# Side-chain replacements in a nanobody designed against nucleoid-associated protein E3V55_01005

An aspartate in an acidic helix, near a glycine-rich loop, marked the site studied on the bacterial nucleoid-associated protein E3V55_01005. The binder was a 112-residue nanobody. All structures were predicted, and each effect came from comparing modelled interfaces rather than from measurement.

Target sequence: MKFDIDNILQQAQKMQSQLEKVQKELEEVEVEGSAGGGMVTVKVNGKQELTAIKIEPEVLSEDVEMLEDLVLAAINQAISRSKQSAEEHMQKVTGGLMGNLPGGMKMPFPGS

Starting nanobody: EVQLVESGGGLVQAGGSLRLSCVASGIDVSTARLAWYRQPPGNERDWVATINKRSILYADSVKGRFTVSRDNAKNTLYLQMNSLEPEDTATYYCWDLQNNIWGQGTLVTVSS

Predicted structure:
């Protein structure tokens, strides 16, 4: 009895290549979070790295705890959107590869 | 475990009033950093107000019409909404900024 190990290895290599491509693409993704009606905005890339913060001058008349709260809210929103964007990109990559596996074979590594 | 439960939404005619409640557990409303947000149908969540230990900040669109208050004995945050306009129609959410926990929301519909 022969296992089709070469086909499984070829699909694993294709998956690894696609994951590397997704990592590069995530660096180019930009999402934004905001709070206080835009008084604080934060930009985050698809790797959840903060790339920019903008604070409108009007918020500087508030106490420091209020500014901290708005910054925290903007960051949390930006990170949540970054996670969603990265998940969507991963689904496009893994969904395409899973559909290409012969006979409905599963991926060679555990995934969620 | 932090939980927030909003209530008090309903249908009201323009010019009317409603009071929303956000009952908290797992945090102390008297010192917590909390916010009210709203999500109009088909739109993103919009900031309404942020409250911390010292101060309350309101969105320009609700200043003078909406008032945030606390009842520390009931561990509850309130949003008093007066002079309601159809543009105030939304699902209203309470948010714990530090723990990044949202309530389920309560729907407010303002008819013209």
């Amino acid at each position: 009895m022969k296992f089709d190990i070469d086909n499984i290895l070829q699909q694993a290599q294709k998956m690894q290549s696609q994951l590397e491509k997704v990592q590069k693409e995530l660096e180019e993704v930009e999402v934004e979070g905001s709070a206080g009606g835009g008084m604080v905005t934060v930009k985050v890339n698809g790797k959840q790295e903060l790339t920019a913060i903008k604070i409108e001058p009007e918020v500087l008349s508030e106490d420091v705890e209020m500014l901290e709260d708005l910054v925290l809210a903007a960051i949390n929103q930006a990170i949540s959107r970054s996670k969603q964007s990265a998940e969507e990109h991963m689904q496009k990559v893994t969904g395409g590869l899973m559909g290409n596996l012969p006979g409905g074979m599963k991926m060679p590594f555990p995934g969620s | 475990e932090v939980q927030l439960v909003e209530s008090g939404g309903g249908l009201v005619q323009a010019g009317g009033s409603l009071r929303l409640s956000c009952v908290a557990s797992g945090i102390d409303v008297s010192t917590a950093r909390l916010a009210w947000y709203r999500q109009p149908p088909g739109n993103e969540r919009d900031w309404v107000a942020t409250i911390n230990k010292r101060s309350i900040l309101y969105a320009d669109s609700v200043k003078g019409r909406f008032t945030v208050s606390r009842d520390n004995a009931k561990n509850t945050l309130y949003l008093q909404m007066n002079s309601l306009e159809p543009e105030d129609t939304a699902t209203y959410y309470c948010w714990d900024l530090q723990n990044n926990i949202w309530g389920q929301g309560t729907l407010v519909t303002v008819s013209s």

Numbering is sequential along each chain, not by an antibody scheme. In the starting model, the nanobody's first binding loop (CDR1) met target Glu68 and Asp69, CDR2 lay along Glu62 to Met66, and CDR3 reached Asp69, Ala73 and Asn76. Framework Trp47 rested on the target's Gly36 and Gly37. Each round made replacements in the running best, initially this design. They were applied together, so their separate effects remained uncertain.

## Round 1: Leu97→Glu and Gln98→Phe

In CDR3, Leu97 lay against target Asp69, and Gln98 grazed Leu72. The variant was predicted to bind less strongly than the running best. It had no reliable placement on the target, leaving the cause unclear.

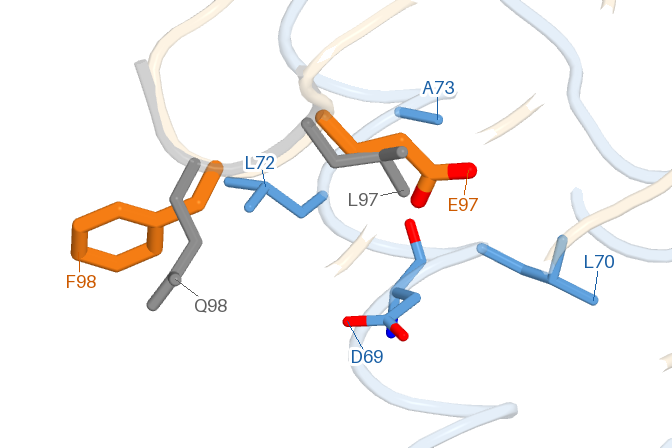
Leu97→Glu and Gln98→Phe overlaid on the earlier pose near target Asp69 and Leu72, with old side chains gray, new ones orange and target residues blue. Throughout, dashed lines are the polar contacts of just the one model drawn; a bond that most other predictions lack is treated as absent in the text.

## Round 2: Ser55→Ala, Leu97→Ala and Asn100→Ile

Ser55 in CDR2 hydrogen-bonded to target Asp63, while in CDR3 Leu97 touched Asp69 and Asn100 brushed Asn76. Predicted affinity turned out lower, and the pose was uncertain. Losing the serine hydroxyl and most of the leucine side chain may have removed useful contacts.

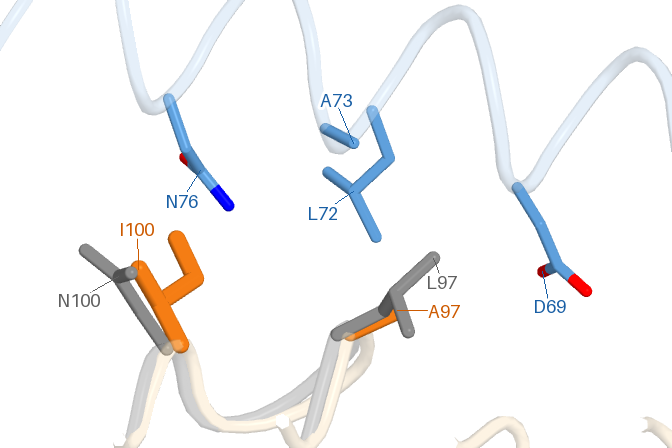
Leu97→Ala and Asn100→Ile overlaid on the earlier pose near target Asp69 and Asn76.

## Round 3: Ser30→Glu, Arg33→Ile and Leu97→Glu

In CDR1, Ser30 had no stable contact and Arg33 formed salt bridges with target Glu68 and Asp69. Leu97 also lay on Asp69. With these replacements, modelled binding improved, and the variant became the running best.

The nanobody shifted. Ile33 packed against Asp69, while Glu97 lay on target Ala35 and hydrogen-bonded to the Gly36 backbone. Glu30 made no stable contact. Trp47 gained target Met39, and binder Glu44 lost its salt bridge to Arg81. Glycine leaves the backbone accessible, which probably suited a carboxylate. Since Glu97 had also appeared in round 1, any benefit seemed to depend on its companions.

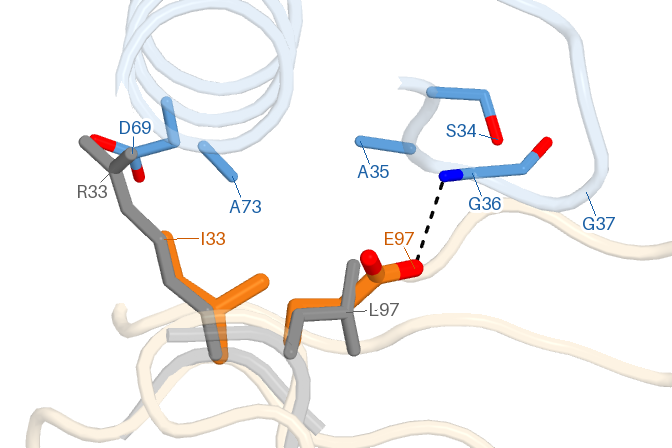
Leu97→Glu and Arg33→Ile near target Ala35, Gly36 and Asp69, with the old binder overlaid on the new pose.

## Round 4: Asn52→Val and Leu57→Tyr

In CDR2, Asn52 now touched target Met66 and hydrogen-bonded to Asp69, while Leu57 lay on Met39 and Glu62. Our calculations indicated that the pair strongly disfavored complex formation. No dependable pose emerged. Valine could not keep the hydrogen bond, and tyrosine may have been too bulky.

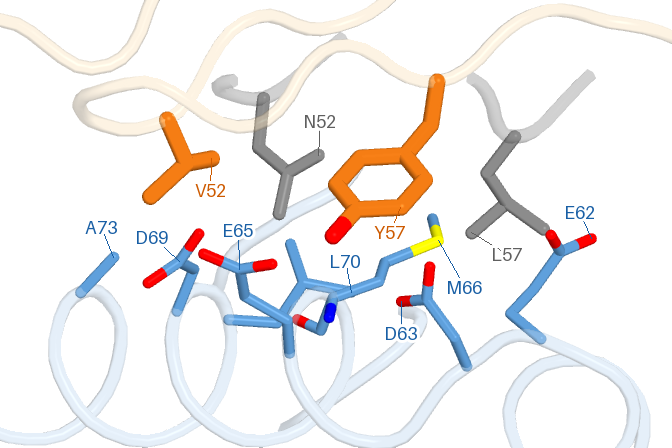
Asn52→Val and Leu57→Tyr near target Glu62, Met66 and Asp69.

## Round 5: Glu97→Leu and Asn100→Asp

Glu97 held the target's Ala35 and Gly36, and Asn100 hydrogen-bonded to Gln77. For predicted binding, the replacements were highly detrimental, and the placement became uncertain. A leucine side chain could not hydrogen-bond to the loop backbone, and aspartate added negative charge near an acidic surface. Either might have contributed.

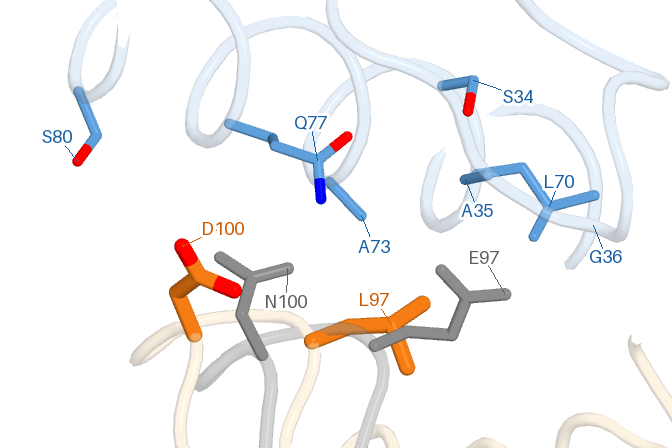
Glu97→Leu and Asn100→Asp near target Ala35, Gly36 and Gln77.

## Round 6: Asn52→Met and Leu57→Met

Asn52 contacted target Met66 and Asp69, and Leu57 contacted Met39 and Glu62. In the model, the variant seemed to bind less strongly than the running best. Met52 reached Asp69 and Leu70, and Met57 reached Met39, Met66 and Leu70. However, the pose shifted and Glu97 left the glycine-rich loop, which perhaps outweighed the added hydrophobic packing.

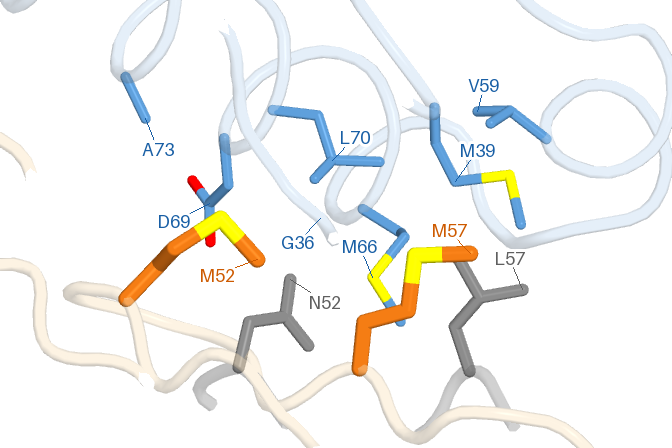
Asn52→Met and Leu57→Met near target Met39, Met66, Asp69 and Leu70.

## Round 7: Ile33→Lys and Ser55→Asn

Ile33 rested against target Asp69, and Ser55 hydrogen-bonded to Asp63. Computed affinity turned out much lower, with no trustworthy pose. Although lysine could in principle pair with Asp69, this arrangement may have needed nonpolar packing at position 33 or the short reach of serine at 55.

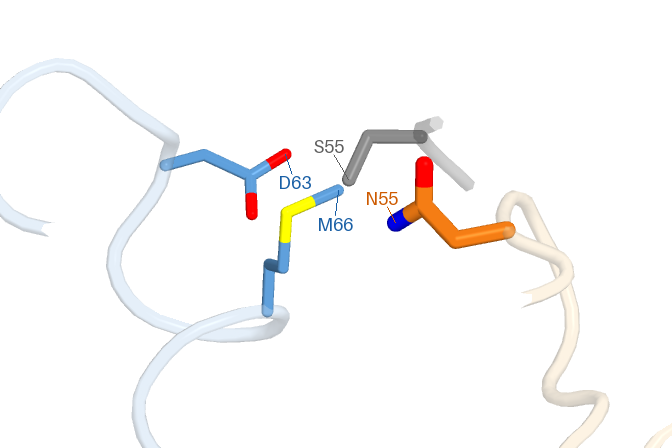
Ser55→Asn near target Asp63 and Met66.

## Round 8: Ser55→Tyr and Glu97→Lys

Ser55 and Glu97 hydrogen-bonded to target Asp63 and the Gly36 backbone, respectively. With these replacements, predicted binding weakened sharply, and the nanobody had no well-defined position. A bulky ring and a reversed charge plausibly disrupted both anchors.

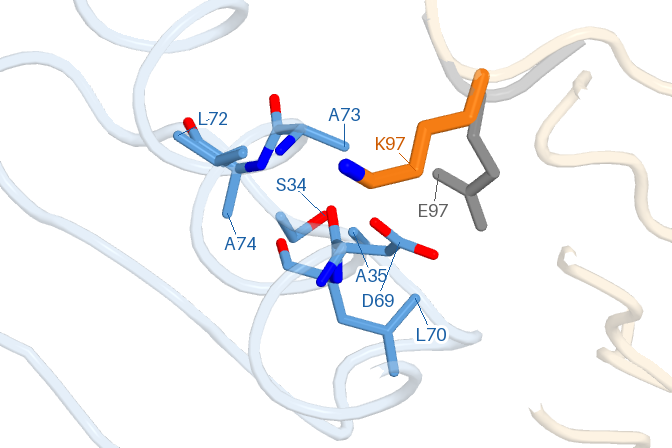
Glu97→Lys overlaid on the earlier pose near target Ser34, Ala35 and Asp69.

## Round 9: Asn52→Lys, Arg54→Lys and Glu97→Met

Asn52 contacted target Met66 and Asp69, its CDR2 neighbour Arg54 formed a salt bridge with Glu65, and Glu97 held the glycine-rich loop. Our calculations indicated that the set strongly disfavored complex formation. The pose was unresolved. Added positive charge apparently did not compensate for losing the asparagine and glutamate hydrogen bonds.

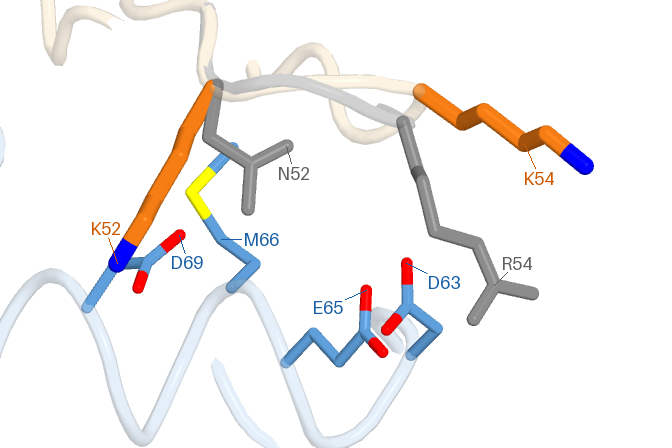
Asn52→Lys and Arg54→Lys overlaid on the earlier pose near target Glu65, Met66 and Asp69.

## Round 10: Thr50→Lys and Ile51→Glu

In CDR2, Thr50 lightly touched target Gly36, Met66 and Leu70, and Ile51 grazed Met66. For modelled binding, the pair was severely detrimental, leaving no reliable pose. Lysine may have fitted poorly against this uncharged patch. Position 51 also usually faces the nanobody core, where glutamate would be unfavorable.

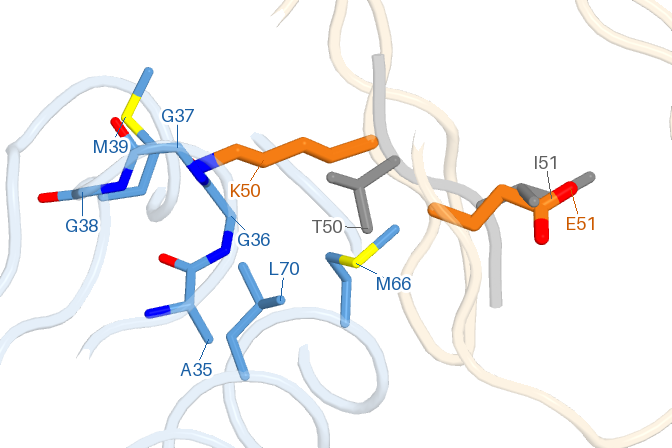
Thr50→Lys and Ile51→Glu overlaid on the earlier pose near target Gly36, Met66 and Leu70.

## Round 11: Asn52→Leu and Leu57→Asn

Asn52 lay at target Met66 and Asp69, and Leu57 at Met39 and Glu62. The exchanged variant was predicted to bind less strongly than the running best. It adopted a different pose, with Leu52 on Met39 and Glu62, and Asn57 touching Met39 and hydrogen-bonding to the Gly37 backbone. Leucine thus kept the same partners, possibly at the cost of displacing the nanobody.

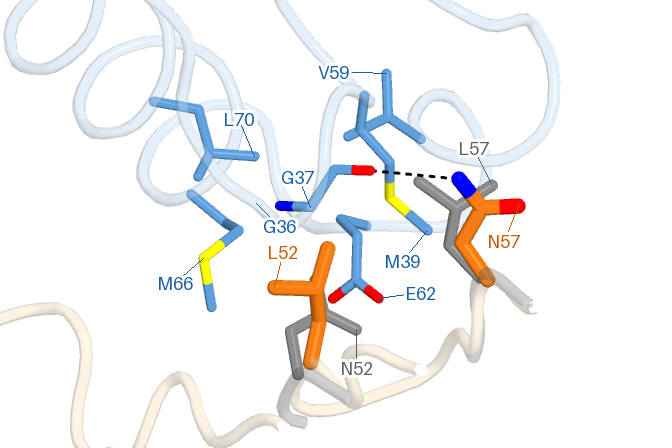
Asn52→Leu and Leu57→Asn near target Gly37, Met39 and Glu62, with the old binder overlaid on the new pose.

## Round 12: Trp95→Asn and Glu97→Lys

In CDR3, Trp95 only brushed target Gln77, while Glu97 held Ala35 and Gly36. Predicted affinity turned out lower. Asn95 made no stable contact, and Lys97 lay by Glu65 and formed a salt bridge with Asp69. The pose shifted, taking Trp47 off Gly36 and Gly37. The new charge pair seemed a poor trade for contact with that loop.

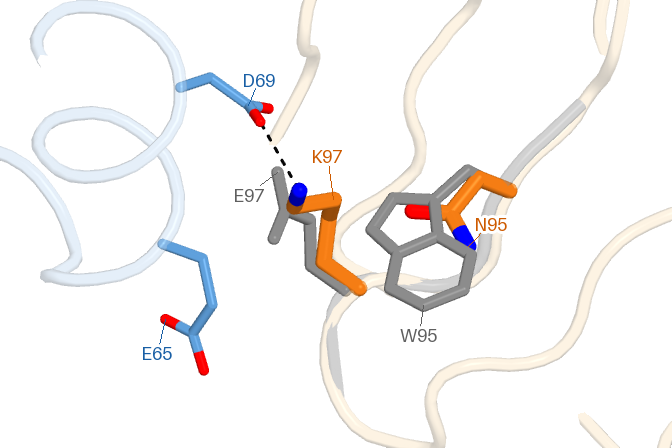
Trp95→Asn and Glu97→Lys near target Glu65 and Asp69, with the old binder overlaid on the new pose.

## Round 13: Arg54→Glu and Ser55→Val

Arg54 paired with target Glu65, and Ser55 hydrogen-bonded to Asp63. With these replacements, computed binding weakened greatly. Glu54 had no stable partner, and Val55 packed against Glu62 and Met66. Although binder Lys53 gained a salt bridge to Asp69, bringing negative charge to this acidic stretch while removing the hydroxyl probably cost more.

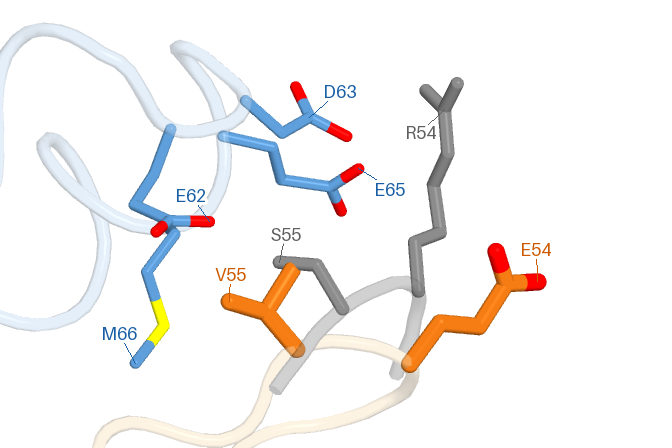
Arg54→Glu and Ser55→Val near target Glu62, Asp63, Glu65 and Met66.

## Round 14: Ile33→Leu and Gln98→Phe

Ile33 touched target Asp69, whereas Gln98 had no lasting contact. Our calculations indicated that the pair favored complex formation, and it was carried forward. Leu33 reached Leu70 as well as Asp69, Phe98 covered Asp69, Leu72 and Ala73, and Leu57 regained Met66. Burial of the helix's nonpolar face was the likely reason. Phe98 had accompanied a loss in round 1, when Arg33 was still present, so its value appeared to depend on context.

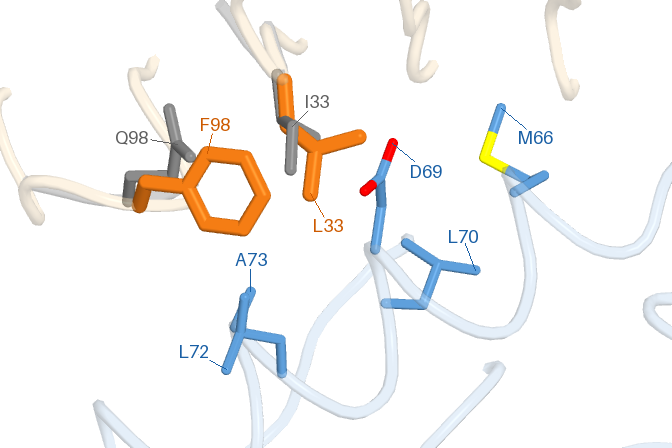
Ile33→Leu and Gln98→Phe near target Asp69, Leu70, Leu72 and Ala73.

## Round 15: Ile51→Tyr and Ser55→Glu

Ile51 grazed target Met66, and Ser55 hydrogen-bonded to Asp63. For predicted binding, the replacements were detrimental. Tyr51 made no stable contact. Glu55 hydrogen-bonded to the Asp63 backbone but brought its charge close to both Glu62 and Asp63, suggesting repulsion.

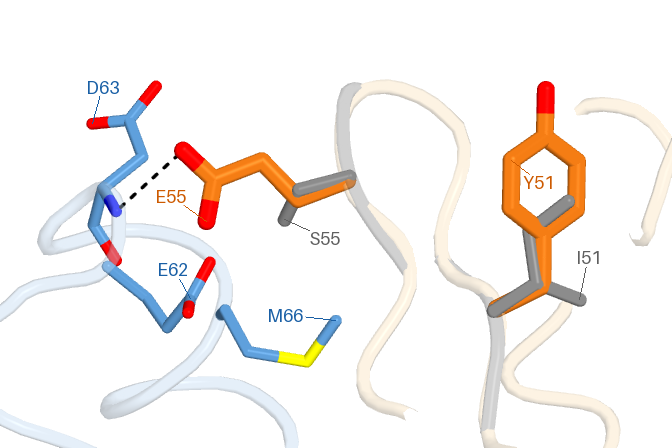
Ile51→Tyr and Ser55→Glu near target Glu62, Asp63 and Met66.

## Round 16: Asn52→Arg and Arg54→Leu

Asn52 contacted target Met66 and Asp69, and Arg54 paired with Glu65. The modelled variant seemed to bind less strongly than the running best. Leu54 had no stable partner, yet Arg52 formed salt bridges with Glu65 and Asp69, and Lys53 also paired with Glu65. These contacts did not explain the decline.

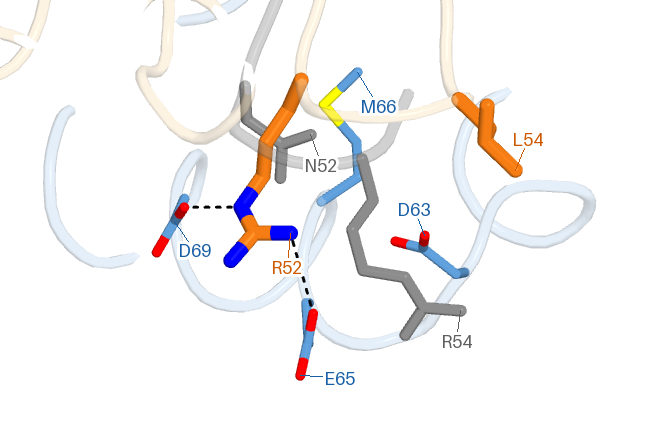
Asn52→Arg and Arg54→Leu near target Glu65, Met66 and Asp69.

## Round 17: Ile51→Val and Arg54→Val

Ile51 lightly touched target Met66, and Arg54 formed its salt bridge with Glu65. Predicted affinity turned out essentially unchanged, and the running best was retained. Val51 still grazed Met66, while Val54 packed against Asp63 and Glu65. The salt bridge therefore appeared dispensable, pointing to the introduced acid or the loss of Ser55 as the problem in round 13.

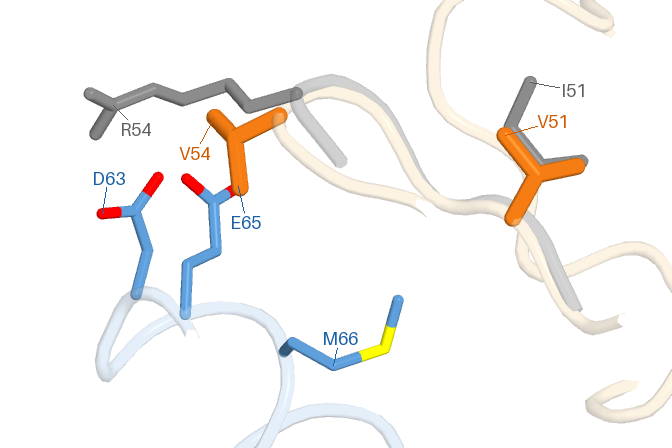
Ile51→Val and Arg54→Val near target Asp63, Glu65 and Met66.

## Round 18: Thr50→Leu, Asn52→His and Phe98→Tyr

Thr50 skimmed target Gly36, Met66 and Leu70, Asn52 contacted Met66 and Asp69, and Phe98 covered Asp69, Leu72 and Ala73. With these replacements, modelled binding weakened markedly. Leu50 packed more closely, and His52 and Tyr98 hydrogen-bonded to Asp69. Tyr98 lacked the Ala73 contact, and Lys53 replaced Arg54 at Glu65. Crowding was possible, but the contacts did not account for so large a loss.

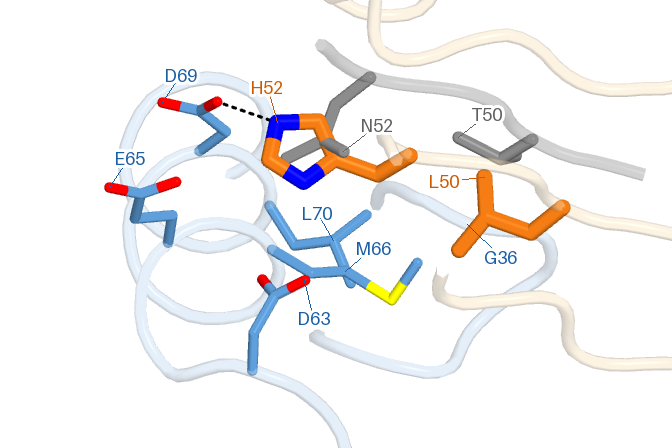
Thr50→Leu and Asn52→His near target Gly36, Met66, Asp69 and Leu70.

## Round 19: Asn52→Gly and Ile56→Ala

Asn52 touched target Met66 and hydrogen-bonded to Asp69, while Ile56 in CDR2 brushed Glu62 and Met66. Our calculations indicated that the pair favored complex formation, making this the running best. Gly52 only grazed Met66, and Ala56 kept the light contacts of isoleucine. Neither added a contact to explain the gain, although smaller residues may have let CDR2 settle against the helix.

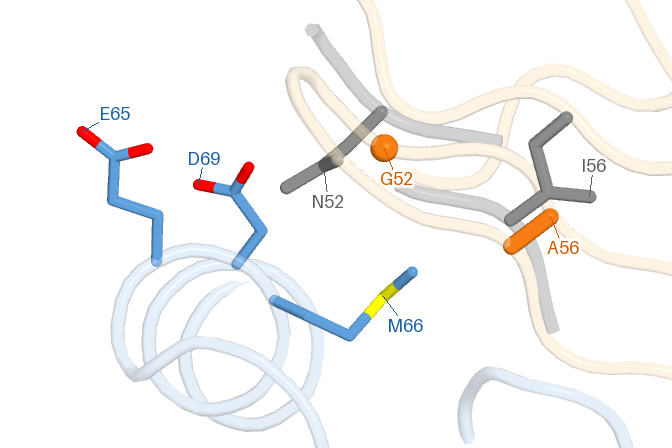
Asn52→Gly and Ile56→Ala near target Glu65, Met66 and Asp69.

## The resulting design

The round 19 variant was the best overall, with predicted binding far better than at the start and a moderately confident interface. It carried Ser30→Glu, Arg33→Leu, Asn52→Gly, Ile56→Ala, Leu97→Glu and Gln98→Phe.

Final nanobody: EVQLVESGGGLVQAGGSLRLSCVASGIDVETALLAWYRQPPGNERDWVATIGKRSALYADSVKGRFTVSRDNAKNTLYLQMNSLEPEDTATYYCWDEFNNIWGQGTLVTVSS

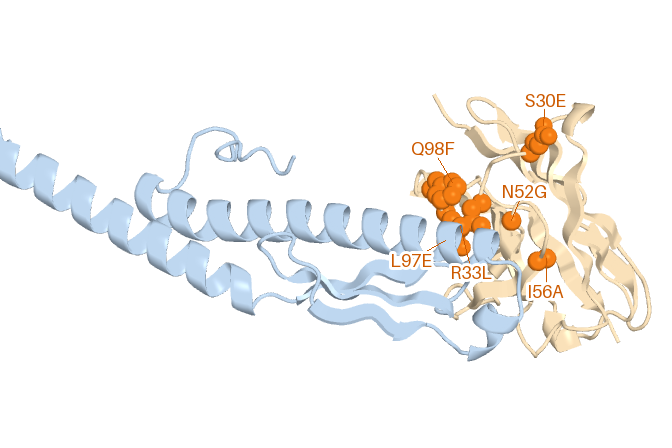
The whole final complex, with the target pale blue, the binder pale orange and side chains that differ from the start as orange spheres.

## What the predictions favored at this site

The predictions favored nonpolar coverage of the target helix: binder Leu33 on Asp69 and Leu70, Phe98 on Asp69, Leu72 and Ala73, and Leu57 on Glu62 and Met66. They also favored holding the glycine-rich loop, with Trp47 against Gly36, Gly37 and Met39, and Glu97 accepting a backbone hydrogen bond from Gly36.

In CDR2, the preferred residues were a small hydrogen-bond donor at 55, facing target Asp63, and glycine at 52 together with alanine at 56. Binder Lys53, Arg54 and Lys63 paired with target Asp69, Glu65 and Glu58, respectively, although Arg54 appeared replaceable and binder Asp60 remained close to the like-charged Glu58.

The predictions argued against variants with acids at binder positions 54 or 55, bulky residues at 50 or 52, or charge at 51, and against giving up Glu97 once it held the loop. Despite the site's acidity, extra positive charge never accompanied a predicted gain, and close fit appeared to matter more than additional salt bridges.